User: A phenylalanine sits in a loop of the target, R1.BtsI from Bacillota, at a site that mixes hydrophobic and charged side chains. I have a 91-residue minibinder for that site.

Target sequence: MKITEGIVHVAMRHFLKSNGWKLIAGQYPGGSDDELTALNIVDPVVARDNSPDPRRHSLGKIVPDLIAYKNDDLLVIEAKPKYSQDDRDKLLYLLSERKHDFYAALEKFATERNHPELLPVSKLNIIPGLAFSASENKFKKDPGFVYIRVSGIFEAFMEGYDWG

Starting binder: MLNKEEAEELFKSYDKEIDKFDEEFEKASKKYPGSELSKEVKKQYDKLYEAFAYAYYKFYFKPPDGGYEEVIKEFEEFLKKFKEFMKELKK

Backbone model:
């Protein structure tokens, strides 16, 4: 089976839910209606910018593909058909340079969407993750990342997790 | 009326059937490498994989008001047209 972006999204959600993770936030590719609500992390300075250039607004806005919760671990996952260095760099940027913005957005989201298990957000162990095809054998693993490897809708496994 | 467990088993059967089509595609691609026909067949397989992923997404995460039967009917109609396309190619 060819591993498309849609296959990766469905497979990672199925895998995580089947393994006891609560799906908190997400977005399905293509802008379709989604059961989950997206978590929008915006830069307050960029959000006040009245520029008509949508690229300036996009640069200040980060929307993770999936956020999942289990036992105070919080996965923040980007999904692609193949390993994406850009997604890896985006997650590192989010959790280092934009960490304050992430926590602020997550706290607001948890309050508004009634997720009290996430509060206080300072308790959470935030774990960046990448989901992509299991056939991608050559990529550099980063310490602290988890990887959801997908071979089909019902065939996925997770690497790098279980440091509890 | 299909319950969730019966519908899940149908999607598992579709997954196995699609795996068999992948084997057929690999054989055909070796026989006619680089042809315009091979490119069109690959395009139809890409559409099949996306249609399957979207059908399972609707079933599992966002079922329509028509329930599981509506999702399955839509996908089976797509699958039927795909099979007809593949059958005409073998003539």
């Amino acid at each position: 089976m060819k591993i498309t972006e849609g296959i990766v999204h469905v497979a990672m959600r199925h895998f995580l839910k089947s393994n006891g993770w609560k799906l908190i936030a997400g977005q399905y590719p293509g802008g379709s209606d989604d059961e989950l609500t997206a978590l929008n992390i915006v830069d307050p300075v960029v959000a006040r910018d009245n520029s008509p250039d949508p690229r300036r607004h996009s640069l200040g806005k980060i929307v993770p593909d999936l956020i999942a919760y289990k036992n105070d671990d919080l996965l923040v996952i980007e999904a692609k058909p193949k390993y994406s260095q850009d997604d890896r760099d985006k997650l590192l940027y989010l959790l280092s340079e934009r960490k304050h913005d992430f926590y602020a957005a997550l706290e607001k989201f948890a309050t508004e969407r009634n997720h009290p298990e996430l509060l206080p957000v300072s308790k959470l162990n935030i774990i960046p993750g990448l989901a992509f095809s299991a056939s991608e054998n050559k990529f550099k693993k980063d310490p602290g990342f988890v990887y959801i490897r997908v071979s089909g809708i019902f065939e996925a496994f997770m690497e790098g997790y279980d440091w509890g | 009326m299909l319950n969730k467990e019966e519908a899940e088993e149908l999607f598992k059967s579709y997954d196995k059937e699609i795996d068999k089509f992948d084997e057929e595609f690999e054989k055909a691609s070796k026989k006619y490498p680089g042809s315009e026909l091979s490119k069109e067949v690959k395009k139809q397989y890409d559409k099949l994989y996306e249609a399957f992923a979207y059908a399972y997404y609707k079933f599992y995460f966002k079922p329509p008001d028509g329930g599981y039967e509506e999702v399955i009917k839509e996908f089976e109609e797509f699958l039927k047209k795909f099979k007809e396309f593949m059958k005409e190619l073998k003539k």

How do they meet?

Advisor: The binder's first helix rests against that phenylalanine, target F154, while its second runs across target K2, I7, V10, R13, Y28 and I153. All structures and binding outcomes here are computed, not measured. Each candidate makes swaps in the current lead, initially your starting binder.

User: Binder F61, in helix 2, lies against target R13. If F61H were made, would binding suffer?

Advisor: Yes, predicted binding suffers, so F61 stays. The candidate has no reliable bound arrangement, but a smaller, more polar ring may cover the arginine less well.

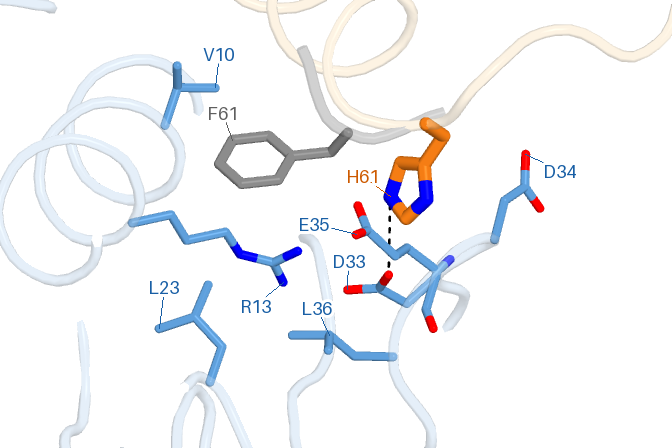
F61H near target R13, L23 and D34, with the old side chain gray, the new one orange and target residues blue. The close-ups each come from a single predicted structure, whose polar contacts are dashed; the text follows the consensus of the predictions, so the two can differ.

User: Y57, in helix 2, touches target Y28 and D34 and hydrogen-bonds to D34 and the D33 backbone. Assuming Y57D were built, would it beat the current lead?

Advisor: Most likely, yes, by a wide margin, and it becomes the current lead. D57 forms a salt bridge with target R13, hydrogen-bonds to Y28 and touches V10. A short carboxylate appears well suited to this arginine and tyrosine. Binder Y49 also shifts from target K2 toward I7 and I153.

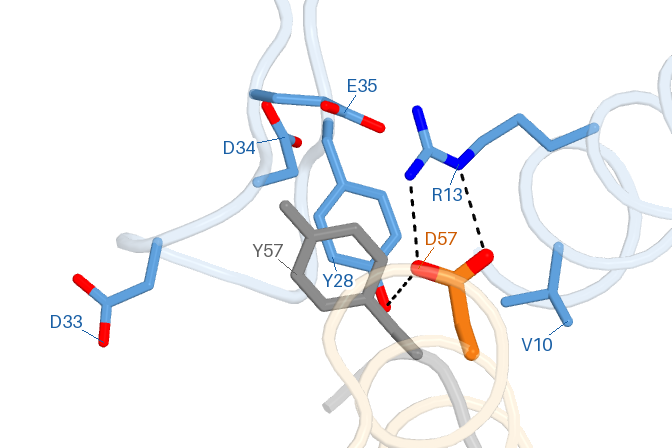
Y57D among target V10, R13, Y28 and D34.

User: Hypothetically, would D57Y+V71I make binding worse or better? D57 holds target R13 and Y28, while V71, in helix 3, has no steady target contact.

Advisor: Much worse, by prediction, so neither swap is kept. The binder cannot be placed with confidence. Undoing the previous gain, salt bridge included, is the likely cause.

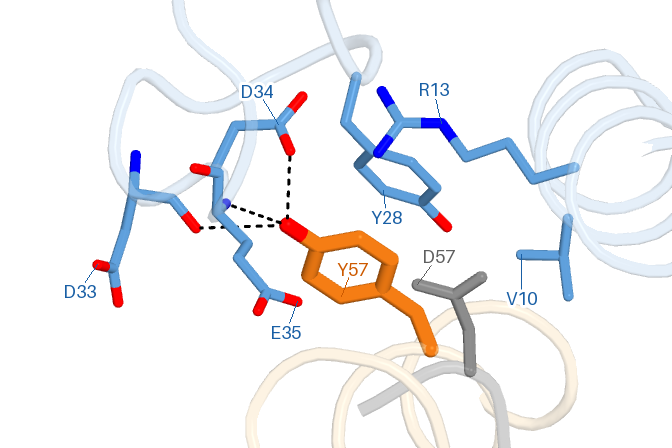
D57Y beside target R13, Y28 and D34.

User: K12, in helix 1, leans on target F154. What would you expect K12R to do to binding strength?

Advisor: Probably weaken it greatly, so K12 stays. R12 still touches target F154 and keeps the positive charge, so the contacts don't explain the drop.

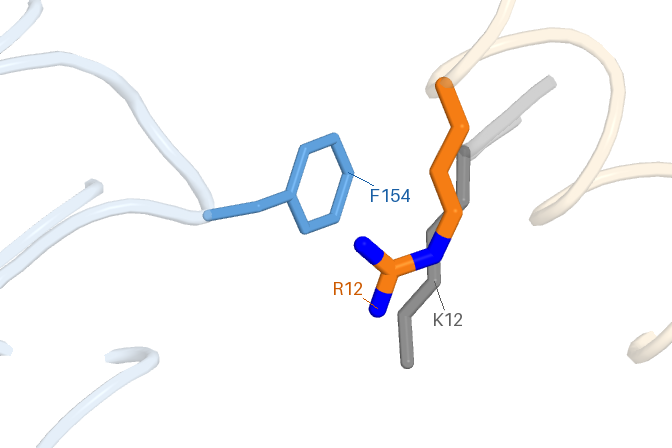
K12R next to target F154.

User: In helix 2, Y49 touches target M1, I7 and I153, and Y56 meets target H14, I153 and F154, hydrogen-bonding to the histidine. Quick check on Y49M+Y56E: gain, loss, or wash?

Advisor: A large predicted loss, and both tyrosines stay. No dependable complex emerges. Removing rings and placing a charge beside hydrophobic residues could be costly, though the swaps can't be judged separately.

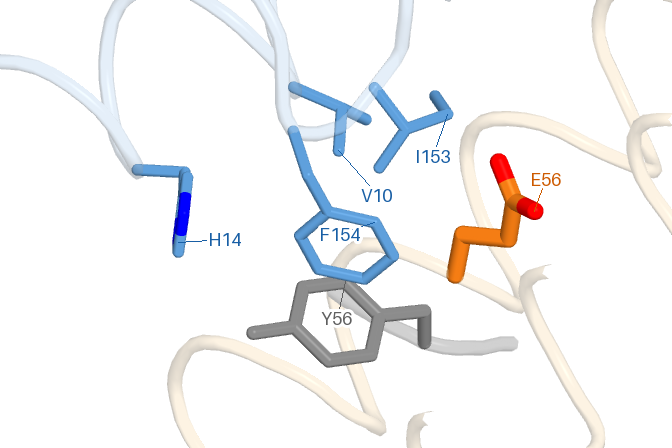
Y56E near target H14, I153 and F154.

User: Loop residue K62 has no lasting target contact in the current lead. If K62N were made, would binding suffer?

Advisor: Yes, severely in the prediction, so K62 stays. The binder's placement becomes uncertain, and direct contacts offer no explanation. Longer-range attraction to acidic target D33 and E35 is one possible role for the lysine.

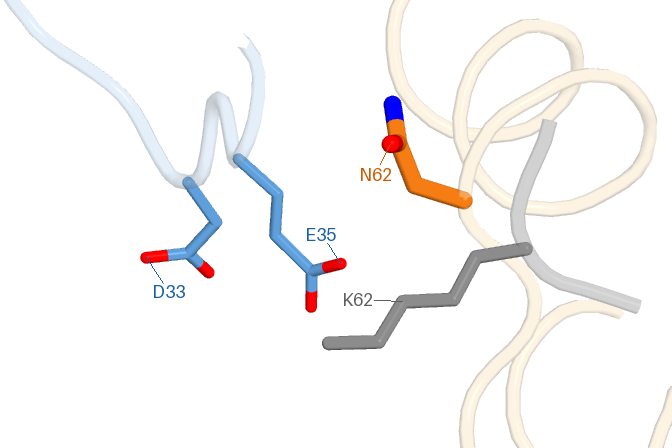
K62N with target D33 and E35.

User: D57 pairs with target R13 and hydrogen-bonds to Y28. Assuming D57S were built, would it beat the current lead?

Advisor: Probably not; it is expected to fall far short, and D57 stays. There is no trustworthy bound structure. Serine is small and polar but uncharged, which suggests that aspartate offers more than relief from tyrosine's bulk.

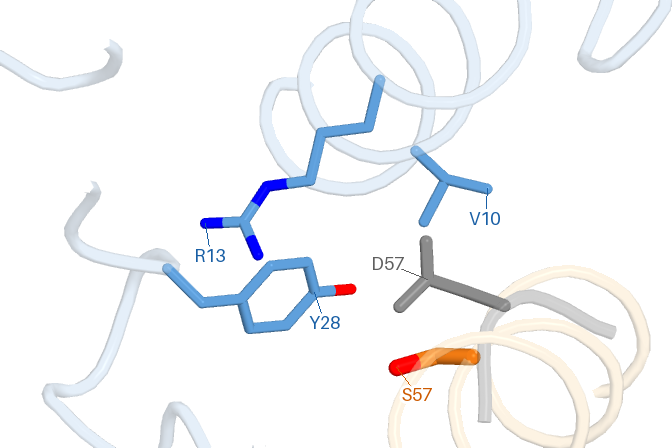
D57S beside target V10, R13 and Y28.

User: Y56 hydrogen-bonds to target H14 and touches I153 and F154; binder V71 has no steady partner on the target. Would Y56F+V71I make binding worse or better?

Advisor: Better, as modelled, and both swaps enter the current lead. F56 keeps contact with target H14, I153 and F154 without the hydrogen bond, and I71 remains off the interface. The hydroxyl seems dispensable, but the gain could come from either a more hydrophobic ring or altered packing within the binder.

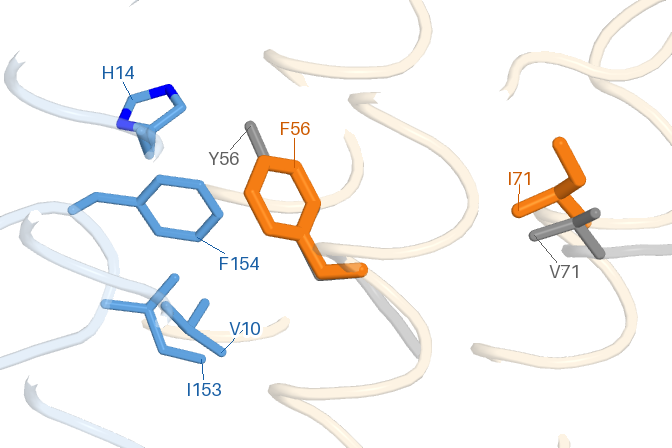
Y56F+V71I, with target V10, H14, I153 and F154.

User: D15, in helix 1, rests on target F154, and Y49 on target M1, I7 and I153. What would you expect from D15Y+Y49L?

Advisor: Probably much weaker binding, so the current lead stands. The candidate finds no convincing position on the target. Added bulk at 15, the missing ring at 49, or both might be responsible.

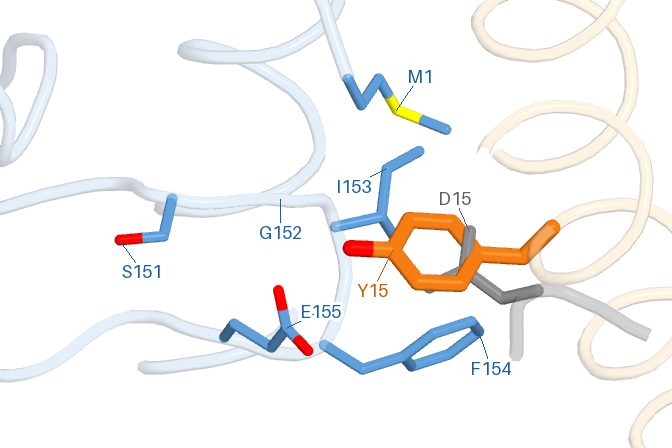
D15Y near target M1, I153, F154 and E155.

User: K12 touches target F154, and F52, in helix 2, touches target I153. K12L+F52L: gain, loss, or wash?

Advisor: A heavy computed loss, and neither is kept. L12 still reaches target F154, but L52 loses steady contact, and binder E8 loses its hydrogen bond to target H14. New hydrogen bonds to the target backbone don't compensate. The leucines may change how the helices sit, though each one's share is unknown.

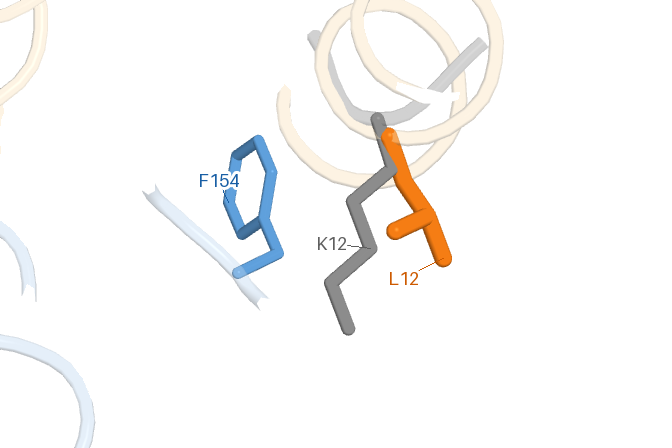
K12L beside target F154.

User: If D15Y alone were made, replacing the aspartate against target F154, would binding suffer?

Advisor: Yes, predicted binding falls sharply, so D15 stays. Again no reliable complex appears. This swap is damaging even without Y49L, perhaps because the large ring disturbs the fit against the target loop.

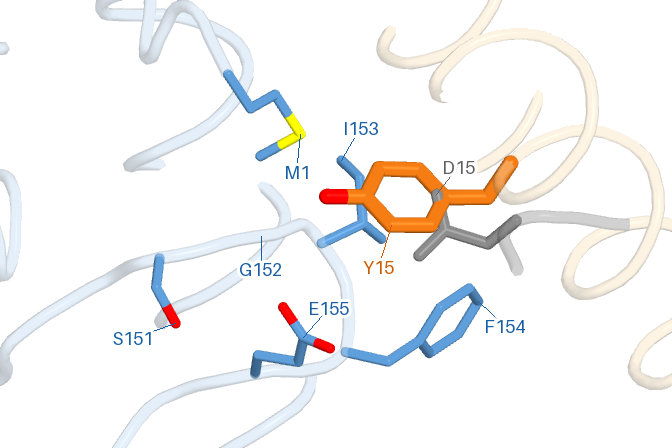
D15Y alongside target M1, G152, I153 and F154.

User: K12 meets target F154, and Y49 covers target M1, I7 and I153. Assuming K12L+Y49L were built, would it beat the current lead?

Advisor: Probably not; it is predicted to trail badly and is dropped. L12 stays on target F154, but L49 moves to target K2 and T4. Binder E8 and E50 lose their hydrogen bonds to target H14 and T4, respectively, and binder K42 ends up near the like-charged target K2. The interface seems to slip, although either swap could drive that.

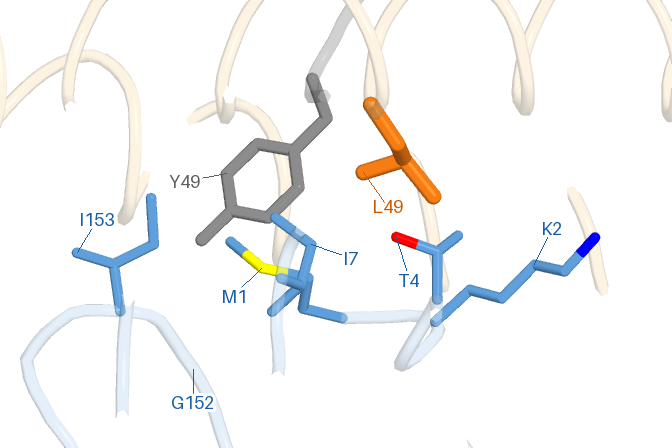
Y49L among target M1, K2, T4, I7 and I153.

User: D19, in helix 1, sits close to target E155, another acid, while I72, in helix 3, makes no steady target contact. Hypothetically, is D19K+I72A worse or better?

Advisor: Better in predicted binding, and it becomes the current lead. K19 forms a salt bridge with target E155, and A72 stays off the interface. Binder F11 gains target I153 and F154 as binder F52 lets go of I153. Turning repulsion into attraction is a plausible reason, but I72A may contribute too.

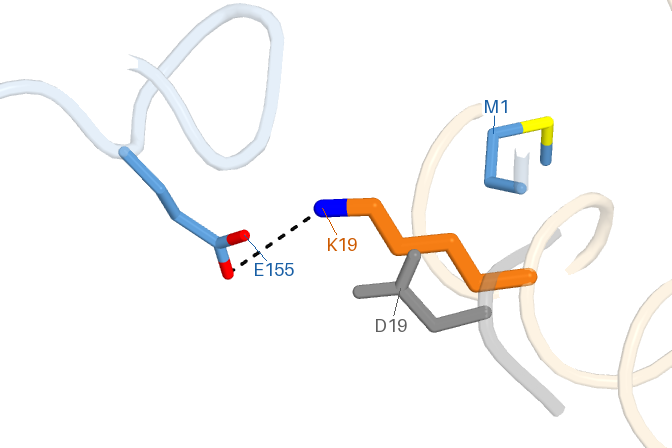
D19K near target M1 and E155.

User: P63 lies in a binder loop with no regular target contact. What would you expect P63G to do to binding, if anything?

Advisor: Probably weaken it, so P63 stays. G63 makes no steady contact either, while others shuffle, with binder F52 replacing F11 on target I153. Glycine may loosen a loop that proline stiffens.

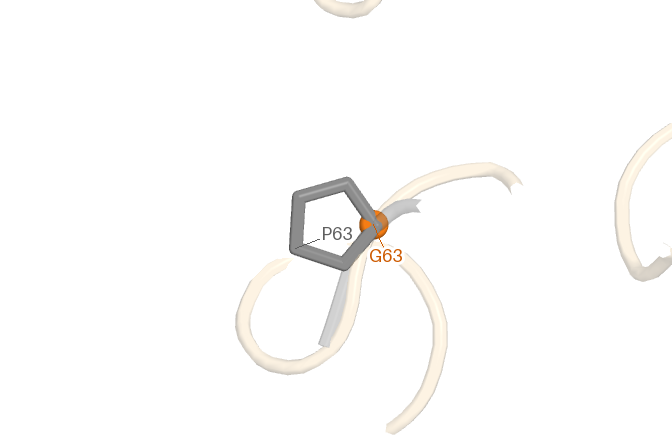
P63G, with no target residue close enough to draw.

User: E50, in helix 2, hydrogen-bonds to target T4 and the G6 backbone, and D57 engages target R13 and Y28. Quick check on E50N+D57Y: gain, loss, or wash?

Advisor: A large modelled loss, leaving the current lead unchanged. N50 keeps target T4 but loses G6. Y57 hydrogen-bonds to target D34 and the E35 backbone, giving up the R13 salt bridge. That fits tyrosine's earlier showing here, while the effect of E50N remains unresolved.

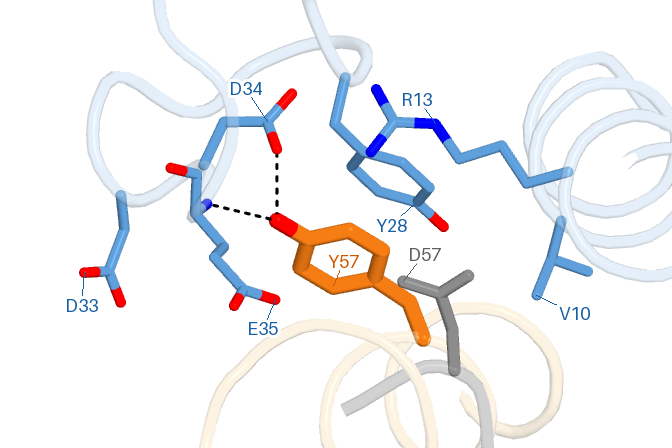
D57Y with target R13, Y28, D34 and E35.

User: D15 touches target F154, and D57 pairs with target R13. If D15Y+D57Y were made, would binding suffer?

Advisor: Yes, it is expected to suffer greatly, so both aspartates stay. Y15 spreads over target M1, I153 and F154, and Y57 again turns toward target D34. The added surface apparently cannot make up for losing the salt bridge and the hold of binder F11 and Y49 on target I153.

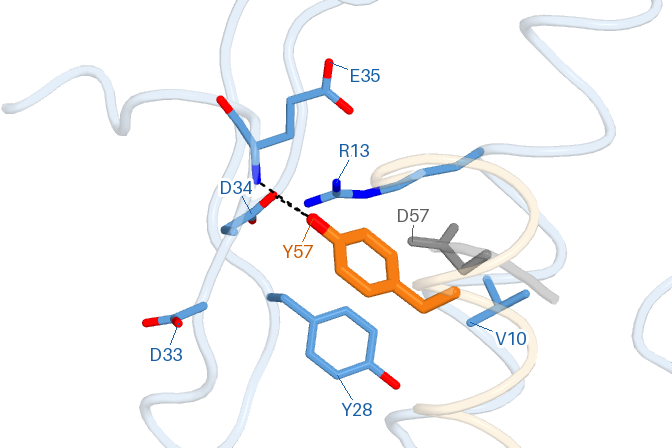
D57Y amid target V10, R13, Y28 and D34.

User: E50 hydrogen-bonds to target T4 and G6, and D57 holds target R13 and Y28. Assuming E50F+D57E were built, would it beat the current lead?

Advisor: Probably not; predicted binding is far weaker, and neither swap is kept. F50 lies against target G6, V10 and Y28 without the old hydrogen bonds. E57 makes its salt bridge with target K17 instead of R13 and leaves Y28. Side-chain length may matter as well as charge, though E50F could also account for the loss.

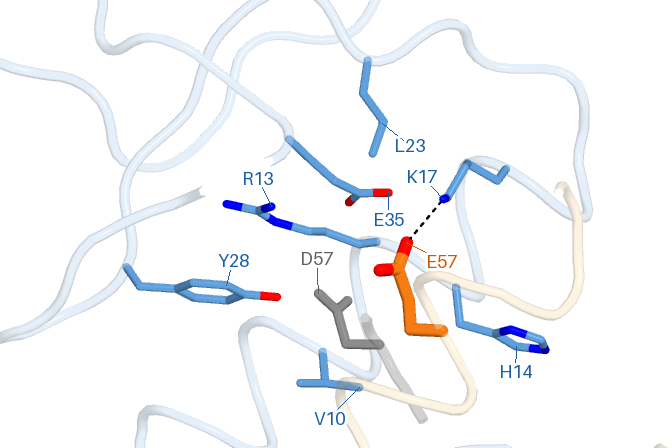
D57E near target R13, H14, K17 and Y28.

User: Which design comes out best overall?

Advisor: The one carrying Y57D+Y56F+V71I+D19K+I72A. It is predicted to bind far better than the start, with moderate confidence in its interface.

Final binder: MLNKEEAEELFKSYDKEIKKFDEEFEKASKKYPGSELSKEVKKQYDKLYEAFAYAFDKFYFKPPDGGYEEIAKEFEEFLKKFKEFMKELKK

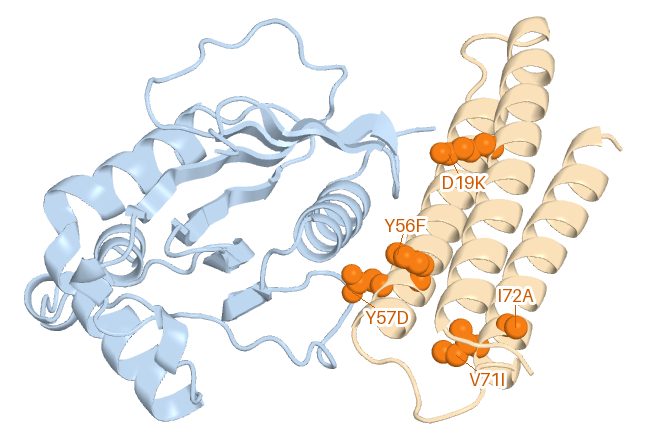
The whole final complex, with the target pale blue, the binder pale orange and side chains that differ from the start as orange spheres.

User: What does this target want from a binder?

Advisor: Most clearly, the predictions favor aspartate at binder position 57, facing target R13 and Y28. They also favor aromatic rings along helix 2: Y49 against target M1, I7 and I153, F56 against target H14, I153 and F154, and F61 against target R13. In helix 1, they favor K12 and D15 beside target F154, and possibly a positive charge at 19 opposite target E155. Binder E50 supplies hydrogen bonds to target T4 and G6. The evidence for positions 19, 49, 50 and 56 comes only from combined swaps.

The predictions argue against tyrosine or serine at 57, tyrosine at 15, arginine at 12 and histidine at 61. They also favor keeping the binder's loop residues K62 and P63, even though neither steadily touches the target.